The starting design was a nanobody of 119 residues with this sequence: QVQLVESGGGLVQAGGSLRLSCAASGYTDSISQMGWYRQAPGKERELVAGINMFSDYTYYADSVKGRFTISRDNAKNTVYLQMNSLKPEDTAVYYCAASSRSVDGKRYWGQGTQVTVSS

Its target was a putative pterin-4-alpha-carbinolamine dehydratase: MSELAQERCVACRKSAPRVTSGDVAELKPQIPDWMLYEVGGIPRLERIFRFPDFKTALAFTVRVGDLAEAEEHHPMLVTEWGRVTVMWWTHAINGLHRNDFVMAAKTDQLAAEFAERSHDQMR

Folding the sequences together gives this model.
């Protein structure tokens, strides 16, 4: 399990520093399945999670939403039949903050727990 | 959908230089990030450098910052790692990795190229 998943998000103001090159290199391996990329100069973390149907994908989406509310840090979510795309970045700084890596790690933990619960419930 | 082939590894004396290349075949416009990882015997694989394929955003492990430079040539579908001032602790198998934003795209890995730095 990632140590990042145990960390709490902190308040992030517009003046908060973005992660440095060294920060990214240290943090990215802790969330190895997340893709780091830029759109319009704004870097973000993205991962696609797969599920057996739309109902299960939607349920996972709601759980990520609950996590986002609890940490007061919010993602972009795209839910489709059988998959959810989760994207983290910090809007206030138009880039990546440590919070985004924390949330990516928590999302991974949530997905693992969600898969275990879905298995137990059987169809 | 993407195959990565590394080259340029070898044996070099401490203080020397090497340039690694990673050629992508089957490459699509959806590849958004490429990078280099390394794994020394008995150690975990660690990230060395990464590059965003559209904005040239780069990042480096602190252990190589200032000595290694990642770059790309999109016309050849190739990324490079210029390694200067090499140290024995840089000895490892170096792996190229690429990430795609496509539905099935996760990370793609090369087979690795050995870099050995003698003291």
């Amino acid at each position: 399990m990632s140590e990042l998943a145990q960390e709490r998000c902190v308040a992030c103001r517009k003046s908060a520093p973005r992660v440095t090159s060294g920060d990214v290199a240290e943090l990215k391996p802790q969330i190895p399945d997340w893709m780091l990329y830029e759109v319009g100069g704004i870097p973000r973390l993205e991962r696609i999670f797969r599920f057996p149907d739309f109902k299960t994908a939607l349920a996972f989406t709601v759980r990520v939403g609950d996590l986002a509310e609890a940490e007061e840090h919010h993602p972009m979510l795209v839910t489709e039949w059988g998959r959810v795309t989760v994207m983290w970045w910090t809007h206030a700084i138009n880039g990546l903050h440590r919070n985004d890596f924390v949330m990516a790690a928590k999302t991974d933990q949530l997905a693992a727990e969600f898969a275990e619960r879905s298995h137990d419930q059987m169809r | 959908q993407v195959q990565l082939v590394e080259s340029g590894g070898g044996l070099v004396q401490a203080g020397g230089s090497l340039r690694l290349s990673c050629a992508a075949s089957g490459y699509t416009d959806s590849i958004s990030q490429m990078g280099w990882y390394r794994q020394a015997p008995g150690k975990e694989r660690e990230l060395v450098a990464g590059i965003n394929m559209f904005s040239d955003y780069t990042y480096y492990a602190d252990s190589v910052k200032g000595r290694f430079t990642i770059s790309r040539d999109n016309a050849k579908n190739t990324v490079y790692l210029q390694m200067n001032s090499l140290k024995p602790e840089d000895t490892a198998v170096y792996y190229c990795a690429a990430s795609s934003r496509s539905v099935d795209g996760k990370r793609y890995w090369g087979q690795g190229t050995q870099v050995t730095v003698s003291s």

All structures and outcomes here came from computation, not from experiment. Numbering is sequential along each chain, with no antibody scheme, and mutations always refer to the binder.

The binder's L47, Y59 and Y60 sat against the target helix spanning S21 to P29. Along the neighbouring strand, binder Q33 hydrogen-bonded to the backbone of target L36, and binder Y57 leaned on target E38. In CDR3, R101 and D104 formed salt bridges with target E46 and R50, respectively, while R107 rested on target P32.

The first candidate, with S99L and D104G in place, was predicted to far outperform the starting design. Binder S99 had made no lasting contact, whereas leucine reached target D33, W34 and M35. Glycine gave up the salt bridge to target R50. The added hydrophobic packing plausibly outweighed that loss, though the two effects were not separated. This became the working design.

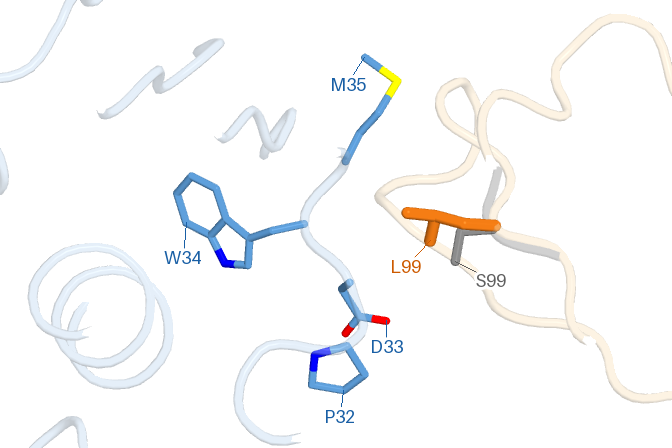
S99L near target D33, W34 and M35, with the old binder laid onto the new pose, the old side chain gray, the new one orange and target residues blue. Here and below, any dashes link polar atoms that lie close in one sampled model; only those that persist from model to model count as bonds in the text.

Modelled engagement waned sharply with Y57W. The tyrosine had fitted against target L36, E38 and P43, but the variant could not be placed reliably. The larger ring may have been hard to accommodate in this pose.

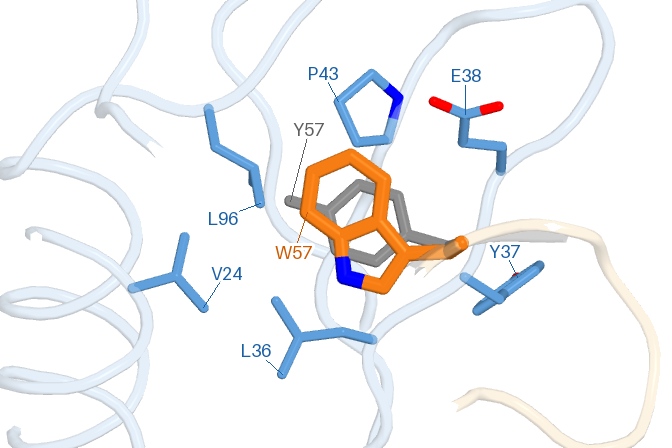
Y57W laid onto the earlier pose, near target L36, E38 and P43.

Predicted binding after N52S, L99S and R101L was much weaker, with no dependable pose. Binder N52 had bonded to the backbone of target L36, binder L99 had covered target D33 to M35, and binder R101 had paired with target E46. With all three altered, no single cause could be assigned.

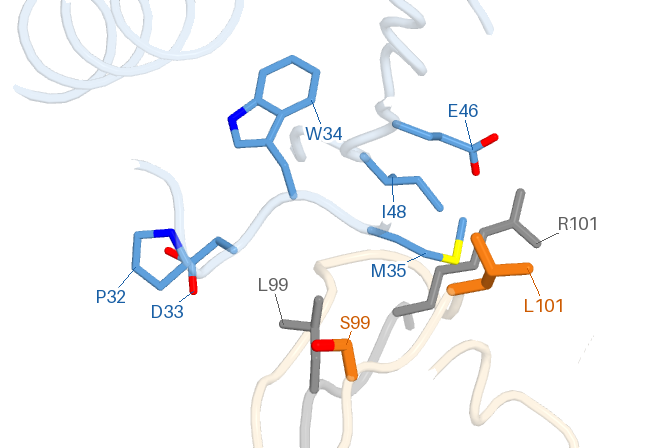
L99S and R101L near target D33, W34, M35 and E46.

With N52S and G104D, the binder was predicted to fall far below the working design. Serine shortened the side chain that had reached target L36, and aspartate restored a charge that had once paired with target R50. No convincing complex emerged to show which change mattered.

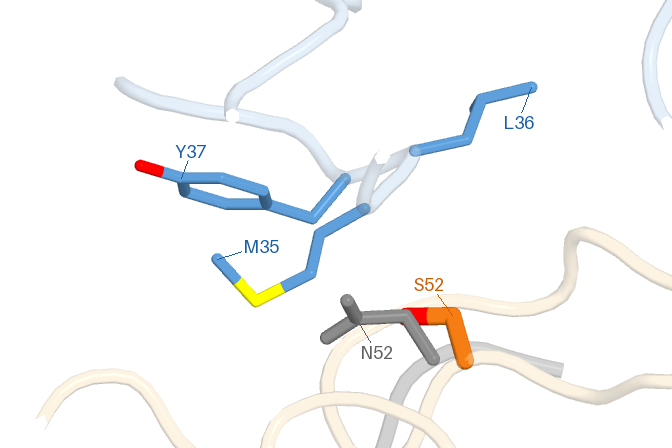
N52S beside target M35, L36 and Y37.

Computed engagement by the N52M candidate dropped steeply, leaving its placement uncertain. Asparagine had nestled against target L36 and Y37. Methionine is longer and cannot donate a side-chain hydrogen bond, and its bulk may have suited this spot poorly.

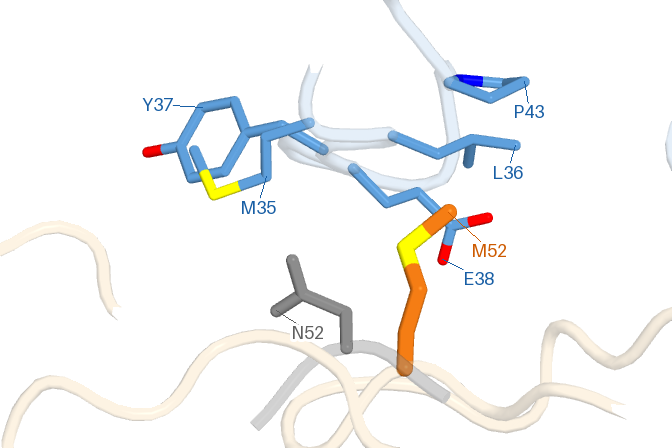
N52M near target L36, Y37 and E38.

Binding after S32R, N52Y and S55D was expected to be far weaker. Binder S32 had touched target M35, and binder N52 and S55 had lain along target L36 to E38. Larger side chains and new charges might have disrupted this surface, but no reliable pose supported that inference.

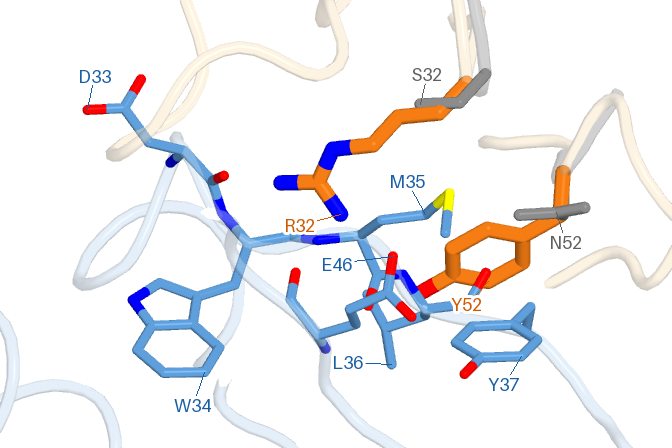
N52Y and S32R laid onto the earlier pose, near target M35, L36 and Y37.

Carrying Q33M and N52S, the next candidate greatly underperformed the working design in the prediction and found no settled position. Both replaced amides had hydrogen-bonded to the backbone of target L36, so removing them together may have loosened the hold on that strand.

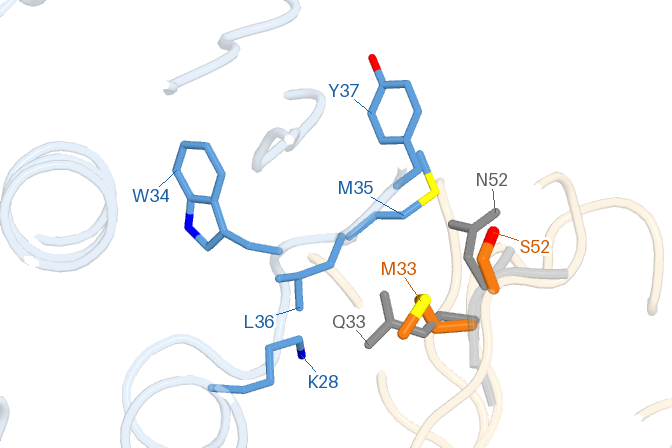
Q33M and N52S laid onto the earlier pose, near target M35, L36 and Y37.

Modelled engagement intensified with S32A, F54R, V103E and G105S. Binder G105 had lacked a steady partner, but S105 bonded to the backbones of target D33 and I48, including a main-chain bond to I48 of the kind that joins strands. Binder A32 still touched target M35, binder E103 only grazed target R50, and binder R54 made no lasting contact. The serine seemed the likeliest contributor, though it was not tested alone. All four mutations were carried forward.

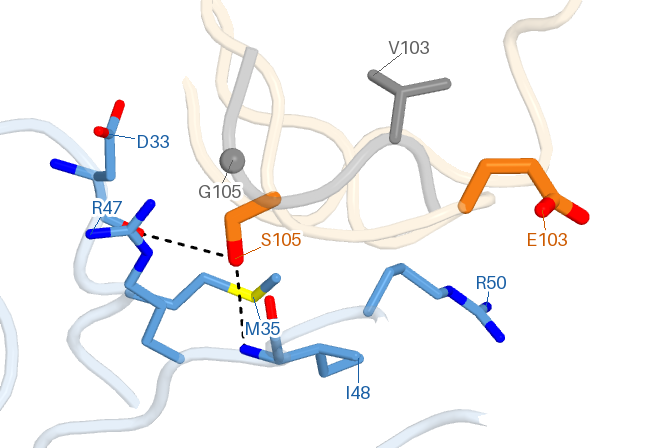
G105S and V103E near target D33, I48 and R50.

Predicted binding after A32L, S105N and R107V was weaker. Binder N105 kept the bond to target D33 but lost those to target I48, and valine gave up arginine's salt bridge to D33. Leucine touched target M35 as alanine had, while binder R101 left that residue. These losses probably outweighed new packing between binder Y37 and target P29.

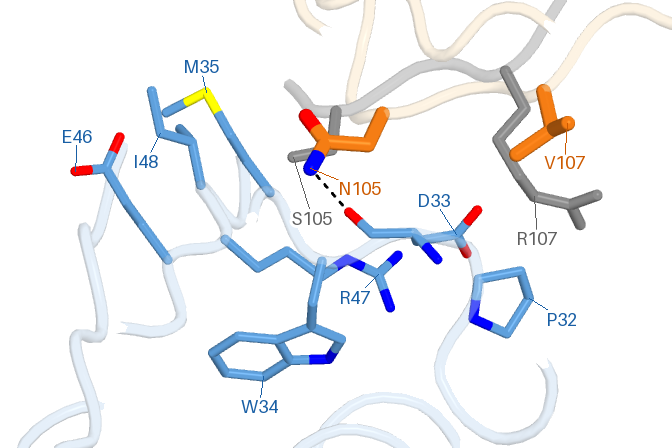
S105N and R107V near target P32, D33 and I48.

With S55Q, S100M, R101I and S105E, the binder was computed to trail the working design by far and had no clear pose. Binder S55 and S105 had bonded to target backbone, while S100 had only brushed target M35. Removing binder R101's positive charge and adding a negative one near target D33 and E46 may have created repulsion.

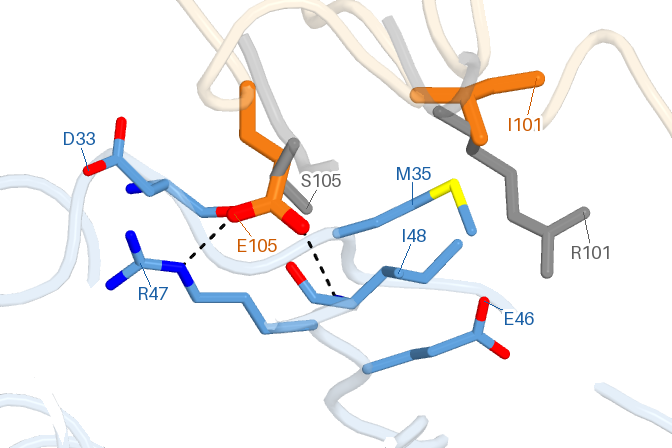
S105E and R101I near target D33, E46 and I48.

Predicted engagement persisted essentially unchanged with D56S. Neither aspartate nor serine made steady contact with the target, consistent with a position outside the interface. The working design kept D56.

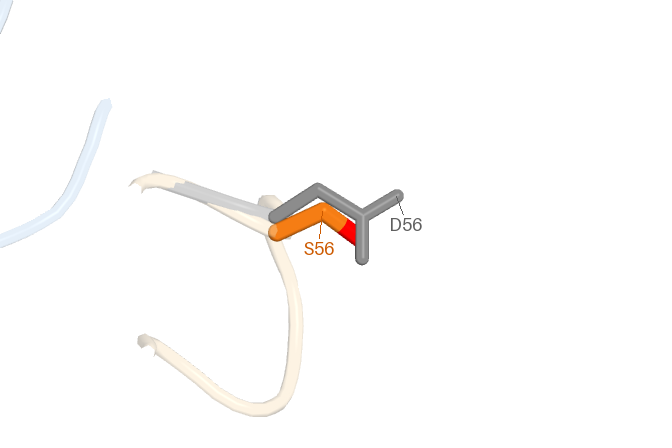
D56S, with no target residue close enough to be drawn.

Binding after N52S alone was predicted to be stronger, and the mutation was kept. Serine still lay against target Y37 but lost the hydrogen bond to target L36, so the contacts did not explain the gain. Its earlier appearances had involved other mutations and a different working design, a reminder that a failed combination says little about each member.

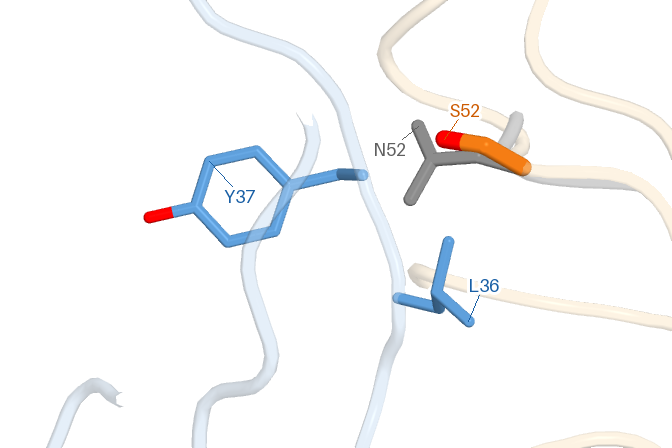
N52S beside target L36 and Y37.

With Y57W tried on this updated background, the binder was predicted to fall far short of the working design. Tyrosine's packing against target L36, E38 and P43 again gave way to an unresolved pose, suggesting that the bigger ring still fitted this arrangement poorly.

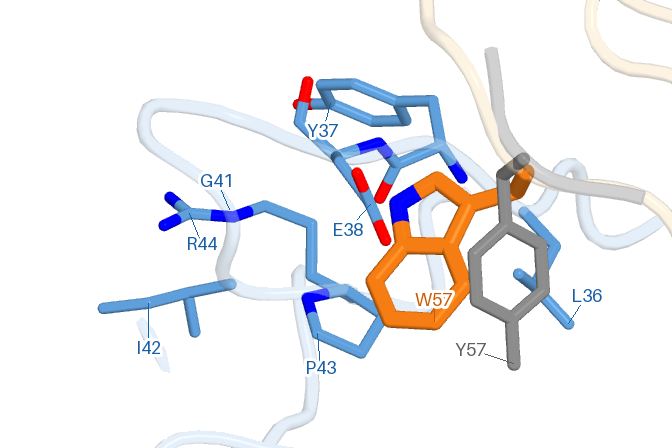
Y57W laid onto the earlier pose, near target L36, Y37, E38 and P43.

Computed engagement waned with S100T, E103G, G104D and R107T. Threonine at binder position 107 traded the salt bridge for hydrogen bonds to target P32 and D33. Binder D104 met target R50 without recovering the original salt bridge, while binder T100 and G103 made little or no contact. Since some packing was gained elsewhere, the contacts offered no clear cause.

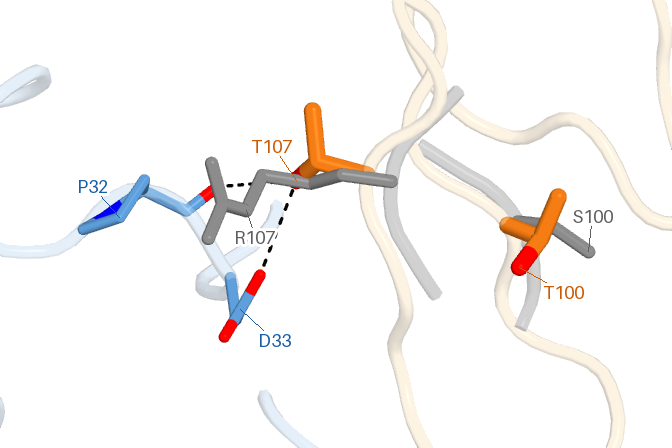
R107T and S100T, shown with target P32 and D33.

Expected binding after S52D, Y59H, L99P and S105G was far weaker, with no trustworthy pose. All four sites had touched the target: binder S52 at Y37, Y59 along the helix, L99 at D33 to M35, and S105 at I48. Proline restricts a backbone and glycine loosens it, so CDR3 may have lost shape as well as contacts.

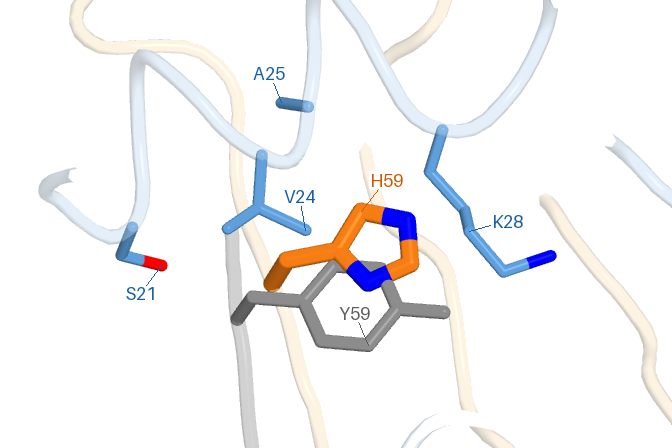
Y59H near target S21, V24 and K28.

With M53L, Y57W and R107T in place, the binder was predicted to outperform the working design, and all three were retained. The pose shifted. Binder W57 now touched only target L36, binder T107 hydrogen-bonded to target P32 and D33, and position 53 still made no steady contact. Binder S52 and S55 released target Y37 and E38, while the binder's own Y37 gained a hydrogen bond to target K28 and packing against P29. The shift may have made room for tryptophan, but no single mutation could be credited.

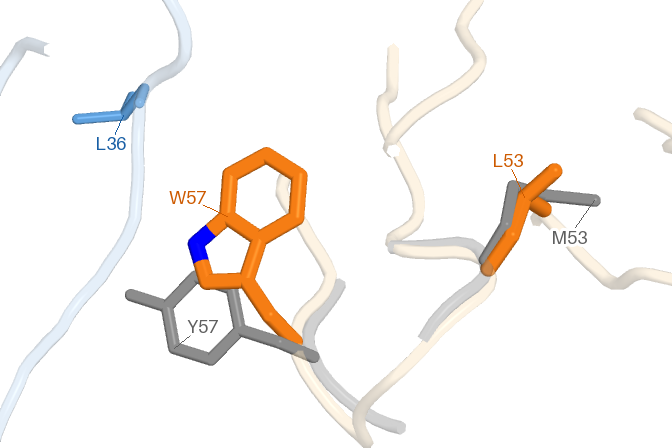
Y57W and M53L with target L36, the old binder laid onto the new pose.

Modelled engagement fell sharply with A32P and S105T. Locally, little explained it: proline pressed more closely on target M35, and threonine kept serine's contacts with target R47 and I48. Farther away, despite some new contacts, binder Y37, L47 and Y59 lost hydrogen bonds to target K28, A25 and S21, respectively, hinting at poorer seating on the helix.

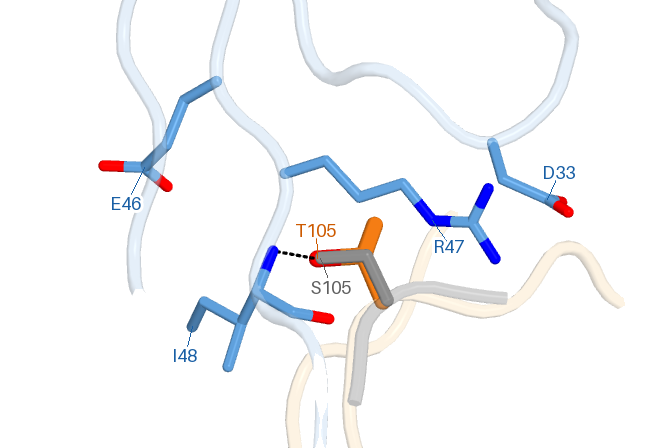
S105T near target D33, E46, R47 and I48.

The best design overall carried S32A, N52S, M53L, F54R, Y57W, S99L, V103E, D104G, G105S and R107T. It had a confidently modelled interface and was predicted to far surpass the start.

Its sequence was: QVQLVESGGGLVQAGGSLRLSCAASGYTDSIAQMGWYRQAPGKERELVAGISLRSDWTYYADSVKGRFTISRDNAKNTVYLQMNSLKPEDTAVYYCAALSRSEGSKTYWGQGTQVTVSS

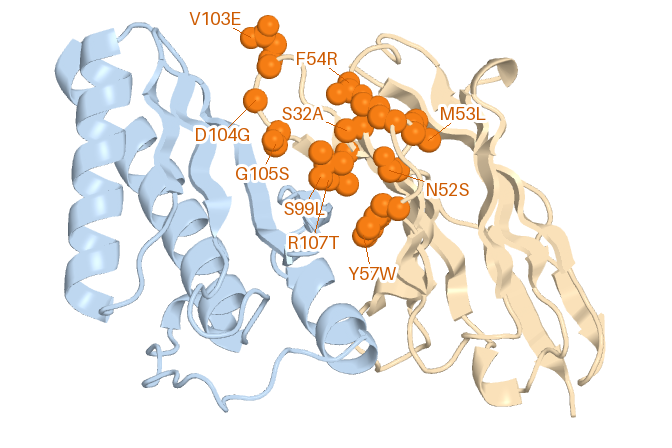
The final complex, with the target pale blue, the binder pale orange and side chains that differ from the start as orange spheres.

The predictions favored a binder that held the target's helix, the following loop and the adjacent strands together. On the helix, they favored binder Y37, L47 and Y59, which combined packing with hydrogen bonds, supported by polar D62 and K65 at target S21. Along target P32 to L36, they favored an amide at binder position 33, hydrophobic leucine at 99 and aromatic W109. Near target E46 and I48, they favored a positively charged arginine at binder position 101 and a small serine at 105, able to pair with the target backbone.

Binder position 52 did best with compact serine and poorly with methionine. Tryptophan at 57 was favored only alongside L53 and T107, in a shifted pose. Candidates that replaced binder Q33, L99, R101 or S105, restored D104, or put proline at 32 or 99 all fared worse. The predictions argued for avoiding those changes, although each was seen only in combination with others.